# Reading a Two-Helix Binder Against a CheX-like Domain

The target is a chemotaxis phosphatase CheX-like domain-containing protein from Candidatus Wallbacteria. The sequence shown may be one domain of it.

Target sequence: MIDIKNINAILKAAAVEAIDAISYGRSGIDFASPSAVSSGSAGSDAGVVCIAISVEVPVNLKFSLKATRGLMISIAAAALETAENKIGADEYMDTGAEILNIAAGTCTKKILTGNFSLKLGLPEKNKDWSESGLNILTQCRFARDADDYIIFTIYAP

The binder is a minibinder of 64 residues.

Starting design: MKIIKELLEIQKDLFKLKMFVKKIKKELDDDDKSSDKDRPIVKEMLDELESMKRLLNKIRFELR

This is the structural model for those sequences.
């Protein structure tokens, strides 16, 4: 049973926890002012990082993270305690995947009822997946400024 | 509650260690003078870190 009434709040809380944990609270994101989600782009974009992960057990759910590259670089630099100019695609993509892994695990435990084991699939990055044909169950968007944002999405099974 | 927070700290430390080992691997791959015996060791370290991450995810889930 998925509790639709609370699912957005659960996603927001899980996303905040994951970002703060990885960045040591130094993401620059204003979590107090979540914005209404507007589609920046569907699928891959040169300036946007797209990562998805599936929950394979107990139910087939999919989560995605979309973020501007600049924001992901900043978060990765904070996480790895290094300068932004040392952050390449390997670093910011793996940082995004780790954030999504943490958030998906937390969300799934809170939105599903019952006693079950959790199994997460491998991260699918940029060109390896498409949002096409998926029904959005809920989304949340956070912004650092006008140019930098991060969006978390849960898709219906 | 405090145990779940400590497990997240361990997960963060494992992530940082994995990224450090990947950086070493990239430097070995870029260096013509690198030792061939060092590359299998670095690969094995990455495999072990990934196994530890999967186990930590299972523990985090089962404790909640």
């Amino acid at each position: 049973m998925i509790d639709i009434k609370n699912i957005n709040a659960i996603l927001k809380a899980a996303a905040v926890e994951a970002i703060d944990a990885i960045s040591y609270g130094r993401s620059g994101i204003d979590f107090a002012s979540p914005s209404a989600v507007s589609s920046g782009s569907a699928g891959s974009d040169a300036g946007v990082v797209c990562i998805a992960i599936s929950v394979e057990v107990p139910v087939n759910l999919k989560f995605s993270l979309k973020a501007t590259r600049g924001l992901m670089i900043s978060i990765a630099a904070a996480a790895l305690e290094t300068a932004e100019n040392k952050i390449g695609a390997d670093e910011y993509m793996d940082t995004g995947a780790e954030i999504l892994n943490i958030a998906a695990g937390t969300c799934t435990k809170k939105i599903l009822t019952g006693n079950f084991s959790l199994k997460l699939g491998l991260p699918e990055k940029n060109k390896d997946w498409s949002e096409s044909g998926l029904n959005i169950l809920t989304q949340c968007r956070f912004a650092r400024d006008a140019d930098d944002y991060i969006i978390f999405t849960i898709y219906a099974p | 509650m405090k145990i779940i927070k400590e497990l997240l700290e361990i997960q963060k430390d494992l992530f940082k260690l994995k990224m450090f080992v990947k950086k070493i691997k990239k430097e070995l791959d870029d260096d013509d003078k690198s030792s061939d015996k060092d590359r299998p060791i670095v690969k094995e370290m990455l495999d072990e870190l990934e196994s530890m991450k999967r186990l930590l995810n299972k523990i985090r889930f089962e404790l909640r």

It folds as two helices joined by a loop rich in charged residues. Helix 1 carries the N-terminal half, helix 2 the C-terminal half, and R64 forms a short tail. Both helices mix greasy side chains with many lysines, glutamates and aspartates. How the design sits on the target is an open question, because modelling gives it no confident placement. We therefore cannot yet say which of its residues touch the target.

In each round, one or more substitutions are made in the best design so far, which we call the template. A variant replaces the template only if it is predicted to bind better. Structures and outcomes alike are computed, by a model that judges predicted interfaces; nothing here is measured.

## 1. Round 1: L63D

L63D yields a binder predicted to grip the target about as firmly as the template does, so the template stays as it is. Residue 63 sits near the end of helix 2. The substitution trades a greasy leucine for a negatively charged aspartate, a drastic change in character. Neither version has a trustworthy placement on the target, so there are no contacts to compare, and the even result tells us little about what this position needs.

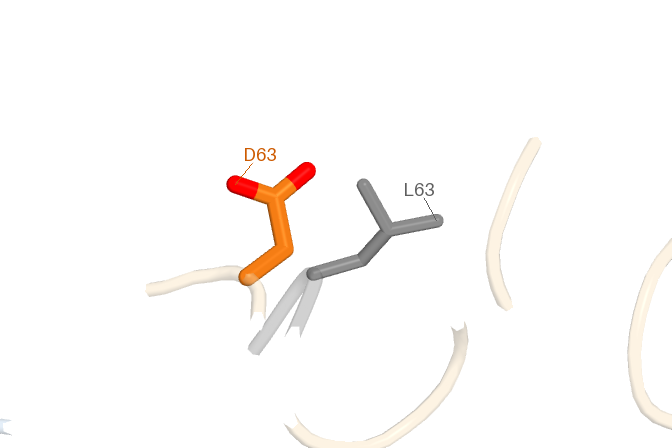
Close-up of L63D, with the old side chain in gray and the new one in orange; target residues would be blue, but none is close enough to be drawn. Only one of the repeated predictions is pictured each time, with dashes for its possible hydrogen bonds; a bond that most other predictions lack is treated as absent in the text.

## 2. Round 2: L8S

Carrying L8S, the binder is predicted to bind the target about as readily as before, and the template is kept. Position 8 lies in the first half of helix 1. Serine is smaller than leucine and polar, so it offers much less greasy surface. The model places neither residue with confidence. The result may mean only that the starting pose is too uncertain for a loss here to register.

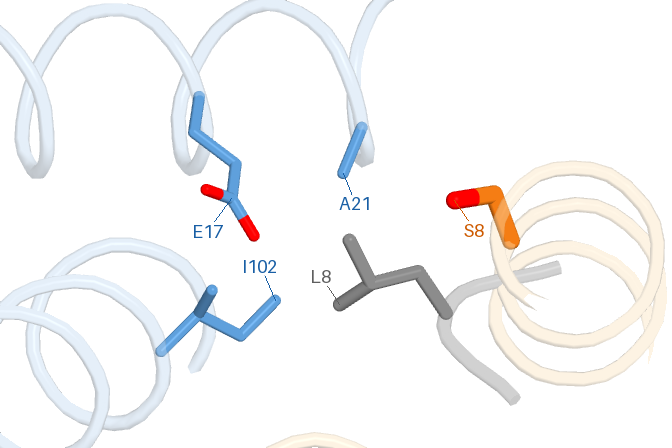
Close-up of L8S, with the target's E17, A21 and I102.

## 3. Round 3: M19Q

Following M19Q, the target is predicted to be bound about as well as by the template, which is not replaced. M19 lies in the second half of helix 1 and has no reliable contacts in the template. Q19 does: it rests against the target's L80 and D94, and hydrogen-bonds to D94. A polar glutamine suits an acidic neighbor, yet the new bond brings no predicted gain overall.

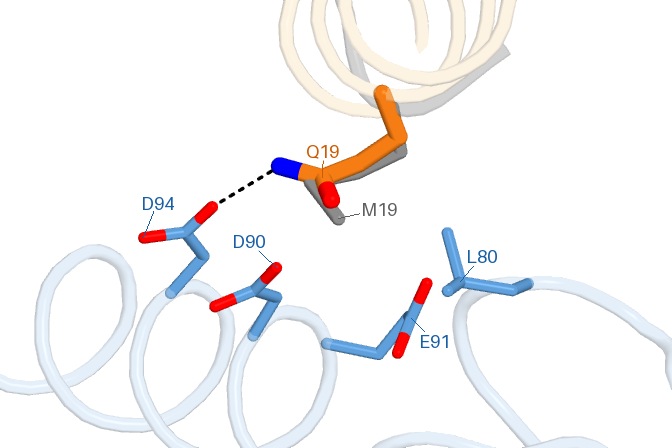
Close-up of M19Q, with the target's L80, D90, E91 and D94.

## 4. Round 4: K12W, F15R and N57F

With K12W, F15R and N57F in place, the target is predicted to be engaged worse than by the template, so none of the three is carried forward. Two substitutions fall in helix 1 and one in helix 2. They swap a lysine for a bulky aromatic, an aromatic for a positive charge, and a polar asparagine for another aromatic. No residue involved has a confident placement before or after. The contacts cannot explain the drop, and we cannot say which substitution causes it.

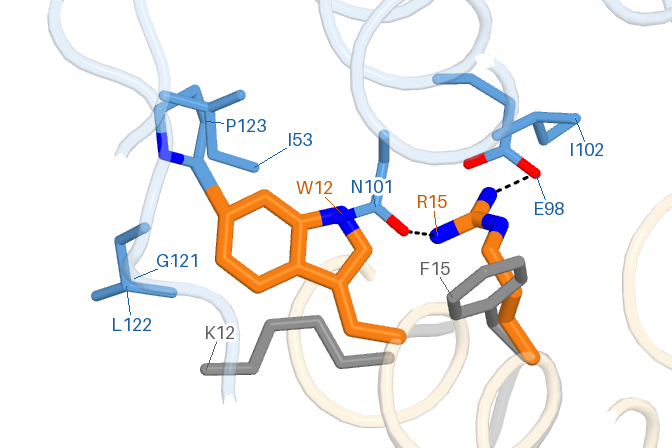
Close-up of K12W and F15R, with the old binder laid onto the new pose, near target residues including E98, N101, I102 and L122.

## 5. Round 5: R54K

Swap in R54K and the binder ends up, by prediction, binding much like the template, which carries on unchanged. R54 is in the middle of helix 2. Lysine keeps the positive charge on a slimmer side chain, so this is a conservative change. With no confident pose on either side, the contacts add nothing, though a small effect is unsurprising for so mild a swap.

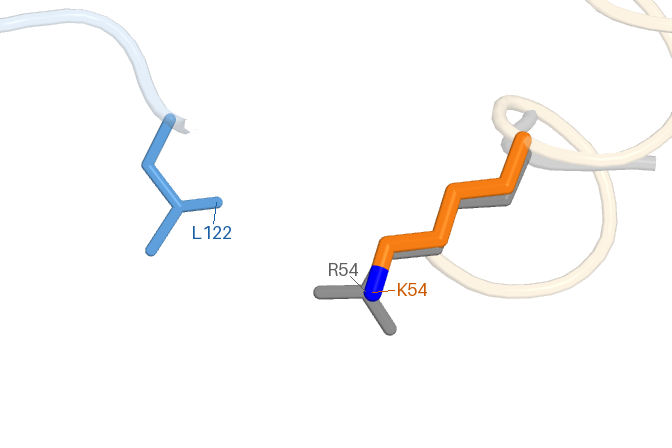
Close-up of R54K, with the target's L122.

## 6. Round 6: R64W

An annotation for this binder would read: R64W is predicted to make it bind the target no differently, to within a small margin. The template stands. R64 is the last residue, in the tail beyond helix 2. Tryptophan replaces its positive charge with a large aromatic surface. Neither side chain is placed reliably, so we cannot tell whether the tail is unimportant here or simply unresolved.

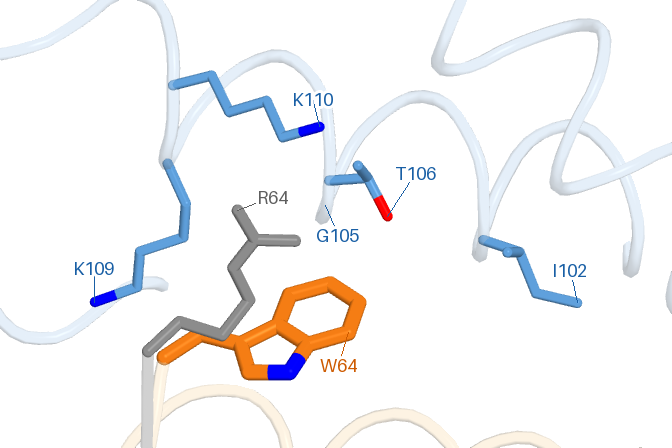
Close-up of R64W, with the target's I102, G105, T106, K109 and K110.

## 7. Round 7: K12A

K12A yields a binder predicted to grip the target far more firmly than the template, and it becomes the new template. K12, in helix 1, has no confident contacts. A12 does: it nestles against the target's I22 and Y24, and its backbone hydrogen-bonds to Y24. A likely reason is size and charge, since a small, uncharged alanine lets the helix come close to a greasy pair of residues where a long, charged lysine would be awkward.

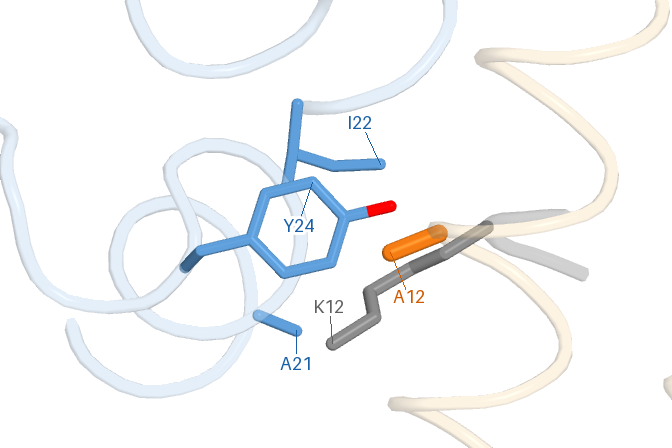
Close-up of K12A, with the target's A21, I22 and Y24.

## 8. Round 8: F15W, K16M and M19R

Carrying F15W, K16M and M19R, the binder is predicted to bind the target far less readily, so the template stays. All three positions are in helix 1, and all three now have work to do. In the template, F15 lies against the target's I22, D94, T95 and E98. K16 contacts L80 and forms a salt bridge with E81. M19 touches L80, E91 and D94. In the variant, none of the new residues has a confident placement. Losing the charge at position 16 may contribute, since it would remove the partner of E81, but the three changes cannot be separated.

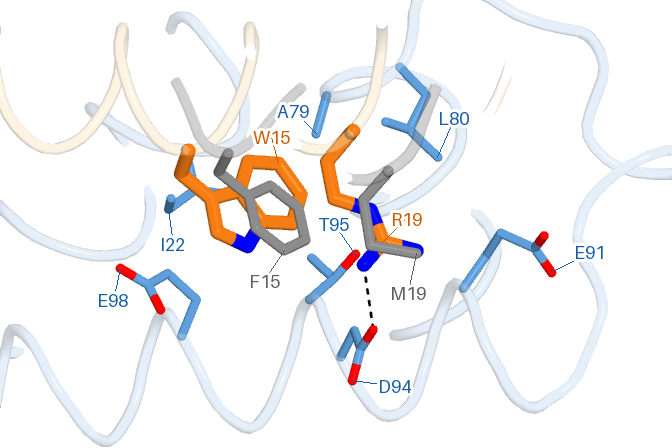
Close-up of F15W and M19R, with target residues including I22, L80, E91, D94 and E98.

## 9. Round 9: K26R

Following K26R, the target is predicted to be bound about as well as by the template, which is retained. K26 sits toward the end of helix 1, only brushing the target's D90. R26 forms salt bridges with both D90 and E91. Positive charge suits this acidic pair, yet the extra contacts bring no clear predicted gain. One possible reading is that a charged pair at the rim of an interface adds little.

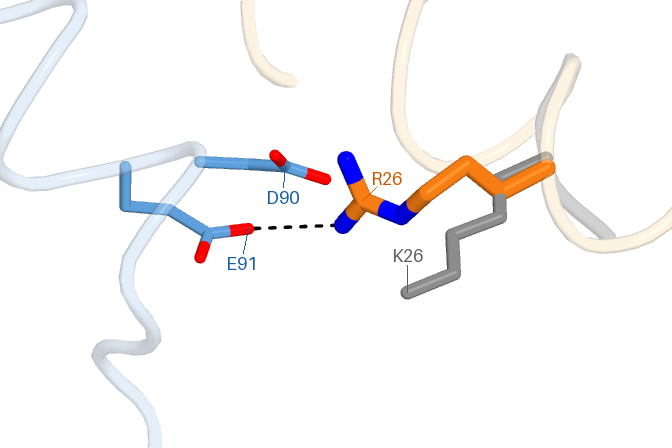
Close-up of K26R, with the target's D90 and E91.

## 10. Round 10: K16D, K22N and F61D

With K16D, K22N and F61D in place, the target is predicted to be engaged far worse than by the template, and all three are dropped. In the template, K16 pairs with the target's E81 and rests on L80, while K22 forms a salt bridge with D94. F61, in helix 2, lies against G105, K109 and L118. None of the replacements is confidently placed. Reversing the charge at position 16 would set aspartate facing an acidic residue, a plausible source of repulsion, but the round does not isolate it from the other two losses.

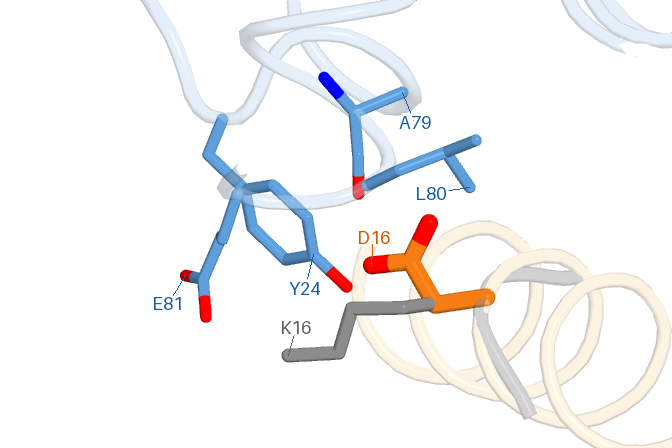
Close-up of K16D, laid onto the earlier design's pose, with the target's Y24, A79, L80 and E81.

## 11. Round 11: D13E

Swap in D13E and the binder ends up, by prediction, binding much like the template, which is kept. D13, in helix 1, makes two hydrogen bonds to the target's Y24, one from its backbone and one from its side chain. E13 still hydrogen-bonds to Y24 and now lies against it too, but the backbone bond from D13 is gone, as is the one from neighboring A12. Glutamate keeps the acidic group on a longer chain, which may be why the exchange roughly balances.

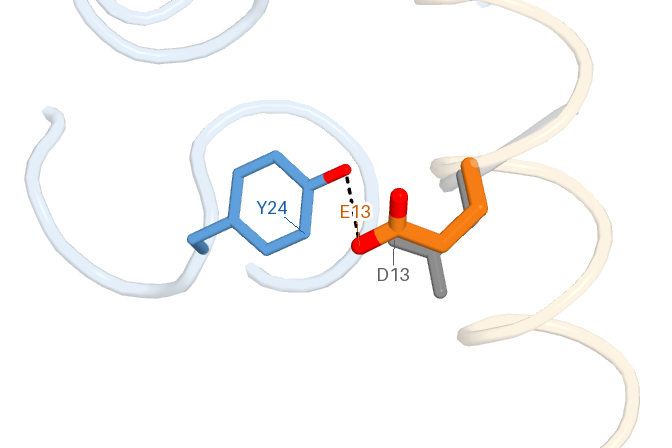
Close-up of D13E, with the target's Y24.

## 12. Round 12: Q11E

An annotation for this binder would read: Q11E is predicted to make it bind the target better. It becomes the new template, keeping A12. Q11, in helix 1, hydrogen-bonds to the target's E98 and rests on I102. E11 still rests on I102, but its negative charge now sits near that of E98, which should be unfavorable. Elsewhere L8 gains contact with A21, while F15 loses I22 and R60 loses a hydrogen bond to T106. These contacts do not explain the improvement, and it is more honest to say so than to invent a reason.

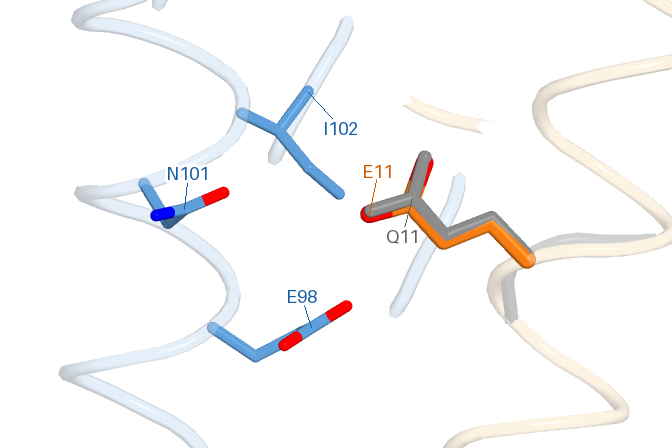
Close-up of Q11E, with the target's E98, N101 and I102.

## 13. Round 13: K53M

K53M yields a binder predicted to grip the target about as firmly as the template, which stays in place. K53, in helix 2, lies along the target's E98 and forms a salt bridge with it. M53 has no charge to offer and only grazes E98, while R60 picks up contact with I102. Losing a salt bridge without a clear predicted cost suggests that this one contributes little overall.

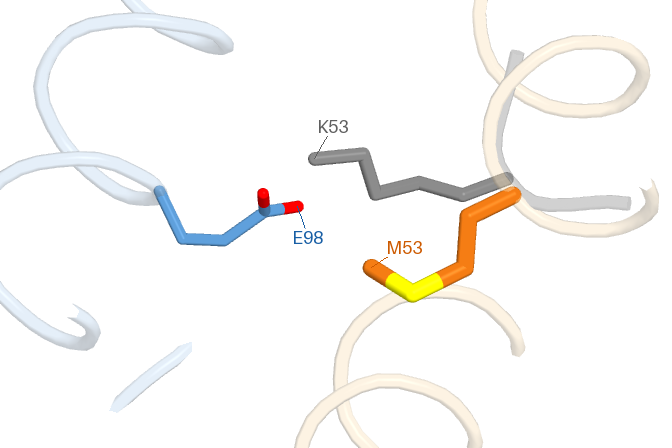
Close-up of K53M, with the target's E98.

## 14. Round 14: M19A, K23R and P40A

Carrying M19A, K23R and P40A, the binder is predicted to bind the target more readily, and all three substitutions enter the new template. At position 19, the smaller alanine keeps contact with the target's L80 but gives up E91 and D94. K23, also in helix 1, has no lasting contact, whereas R23 forms a salt bridge with E91 and its side chain hydrogen-bonds to the backbone of K86. Position 40, at the start of helix 2, touches nothing before or after. The new arginine contacts are an attractive explanation, but the gain belongs to the trio.

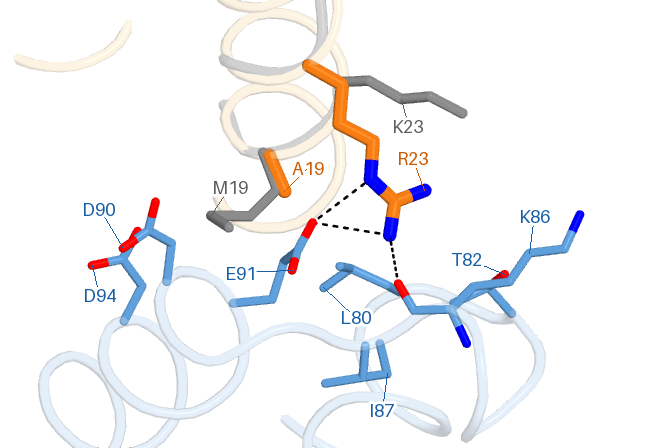
Close-up of M19A and K23R, with target residues including L80, K86, E91 and D94.

## 15. Round 15: L8P

Following L8P, the target is predicted to be bound far worse than by the template, so leucine stays. L8 touches the target's E17, A21 and I102. P8 keeps E17 and I102 but loses A21. The larger disturbance lies further along helix 1, where A12 loses its contact and backbone hydrogen bond with Y24, and D13 loses its backbone bond to Y24. E11, K16 and R60 pick up some contacts, evidently without making up the difference. Proline fits poorly inside a helix, so a disturbed helix 1 is the likely cause.

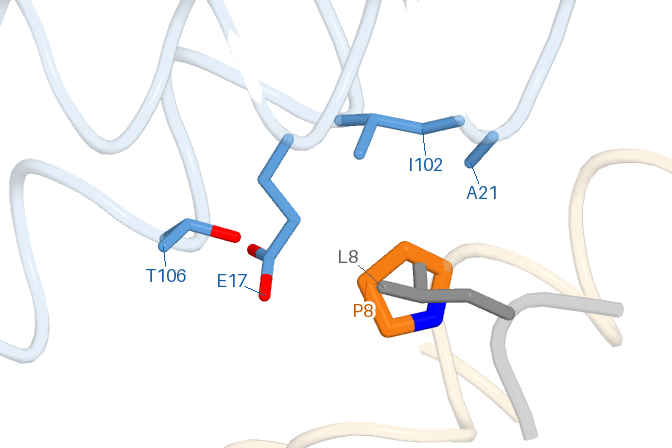
Close-up of L8P, with the target's E17, A21, I102 and T106.

## 16. Round 16: M45K

With M45K in place, the target is predicted to be engaged far worse than by the template, and methionine is kept. Position 45 is in helix 2 and has no steady contact with the target in either version. The changes appear elsewhere: L8 loses A21, and R23 loses both its salt bridge with E91 and its hydrogen bond to the backbone of K86, while F61 gains G105. The substitution exchanges a greasy residue for a charged one and seems to act indirectly, but the contacts do not show how.

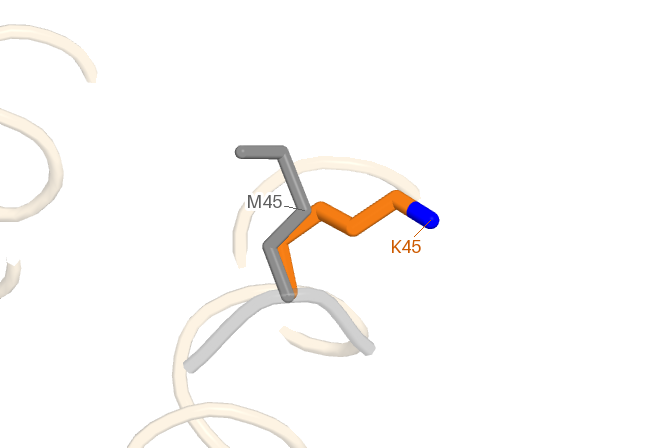
Close-up of M45K, where no target residue is close enough to be drawn.

## 17. Round 17: K26R, L55T and K58D

Swap in K26R, L55T and K58D and the binder ends up, by prediction, a weaker binder than the template, which therefore stands. R26 forms a salt bridge with the target's E91, which K26 does not. L55 and K58, in helix 2, have no steady target contact, and neither do their replacements. E11 also gains contact with I102. Since K26R alone made little difference on an earlier template, suspicion falls on the helix 2 changes, but this round cannot tell them apart, and the contacts do not account for the loss.

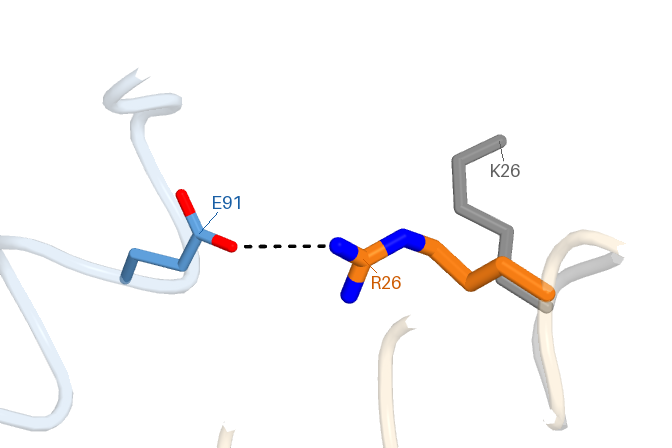
Close-up of K26R, with the target's E91.

## 18. Round 18: E11N

An annotation for this binder would read: E11N is predicted to make it bind the target far worse. The template keeps E11. Here the local picture misleads, because N11 removes the like charge near the target's E98 and hydrogen-bonds to it instead. The losses are further off: F61 no longer touches K109 or F116, and R64 loses its salt bridge with E17. New contacts from R60, F61 and L63 do not compensate. Why a change at position 11 should reach so far is not clear from the contacts.

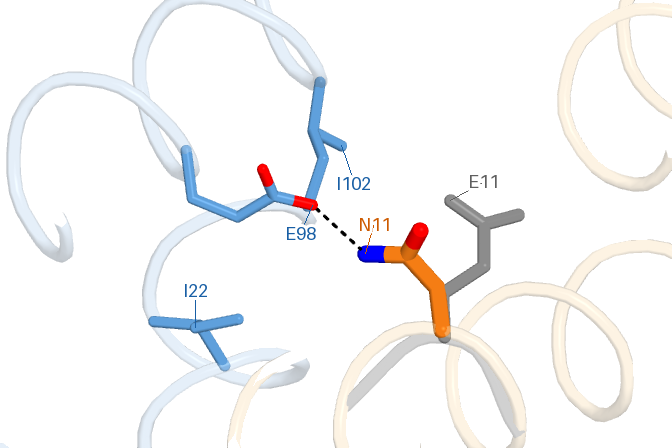
Close-up of E11N, with the target's I22, E98 and I102.

## 19. Round 19: K22H

K22H yields a binder predicted to grip the target far less firmly than the template, so lysine remains. K22, in helix 1, forms a salt bridge with the target's D94. H22 makes no steady contact, and neighboring R23 loses both its salt bridge with E91 and its hydrogen bond to the backbone of K86. Histidine is shorter than lysine and often uncharged, so it is probably a poor substitute opposite an acidic residue.

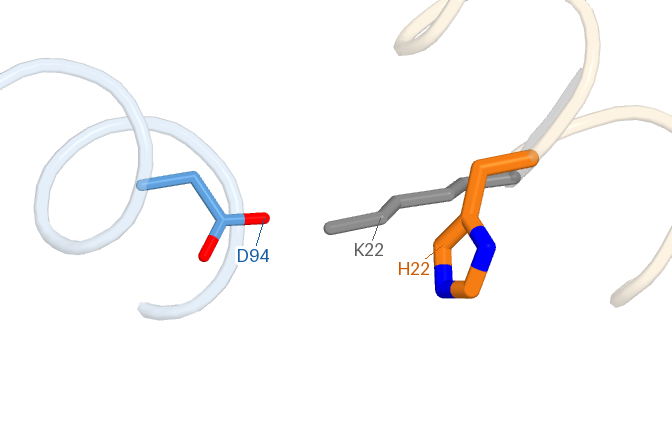
Close-up of K22H, with the target's D94.

## The final design

The best design is the template from round 14, which carries Q11E, K12A, M19A, K23R and P40A. It is predicted to bind far better than the starting design, and its pose is now confident.

Final design: MKIIKELLEIEADLFKLKAFVKRIKKELDDDDKSSDKDRAIVKEMLDELESMKRLLNKIRFELR

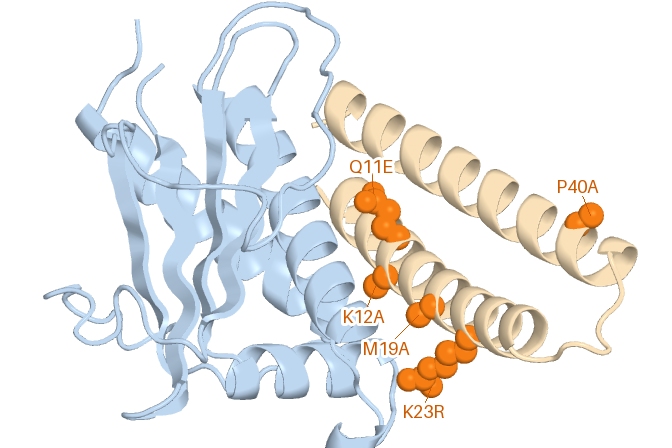
The whole final complex, with the target in pale blue, the binder in pale orange, and the side chains that differ from the start as orange spheres.

## What this target wants from a binder

The predictions favor a binder whose helix 1 does most of the work. At position 12 they favor a small alanine, close to the target's I22 and Y24. Next to it, position 13 needs an acidic residue that can hydrogen-bond to Y24, and aspartate and glutamate serve about equally. Position 8 favors leucine; proline is to be avoided, while serine was tested only before the pose was confident.

The target's acidic residues call for positive charge. Lysine at 22, facing D94, has the clearest support. Lysine at 16, facing E81, and arginine at 23, facing E91, fit the same pattern, but were tested only alongside other changes. Not every charge pays: arginine at 26 and the salt bridge from K53 make little predicted difference.

Greasy contacts matter too. F15 in helix 1 and F61 in helix 2 both lie on the target, and variants that replace them do worse, though always in combination. Alanine at 19 is likewise supported only as part of a group.

Two cautions remain. Glutamate at 11 is favored over both glutamine and asparagine despite sitting near E98, so tidy local chemistry is not a reliable guide there. And M45, which never steadily touches the target, should not become lysine: residues away from the interface can still decide how well it is predicted to hold.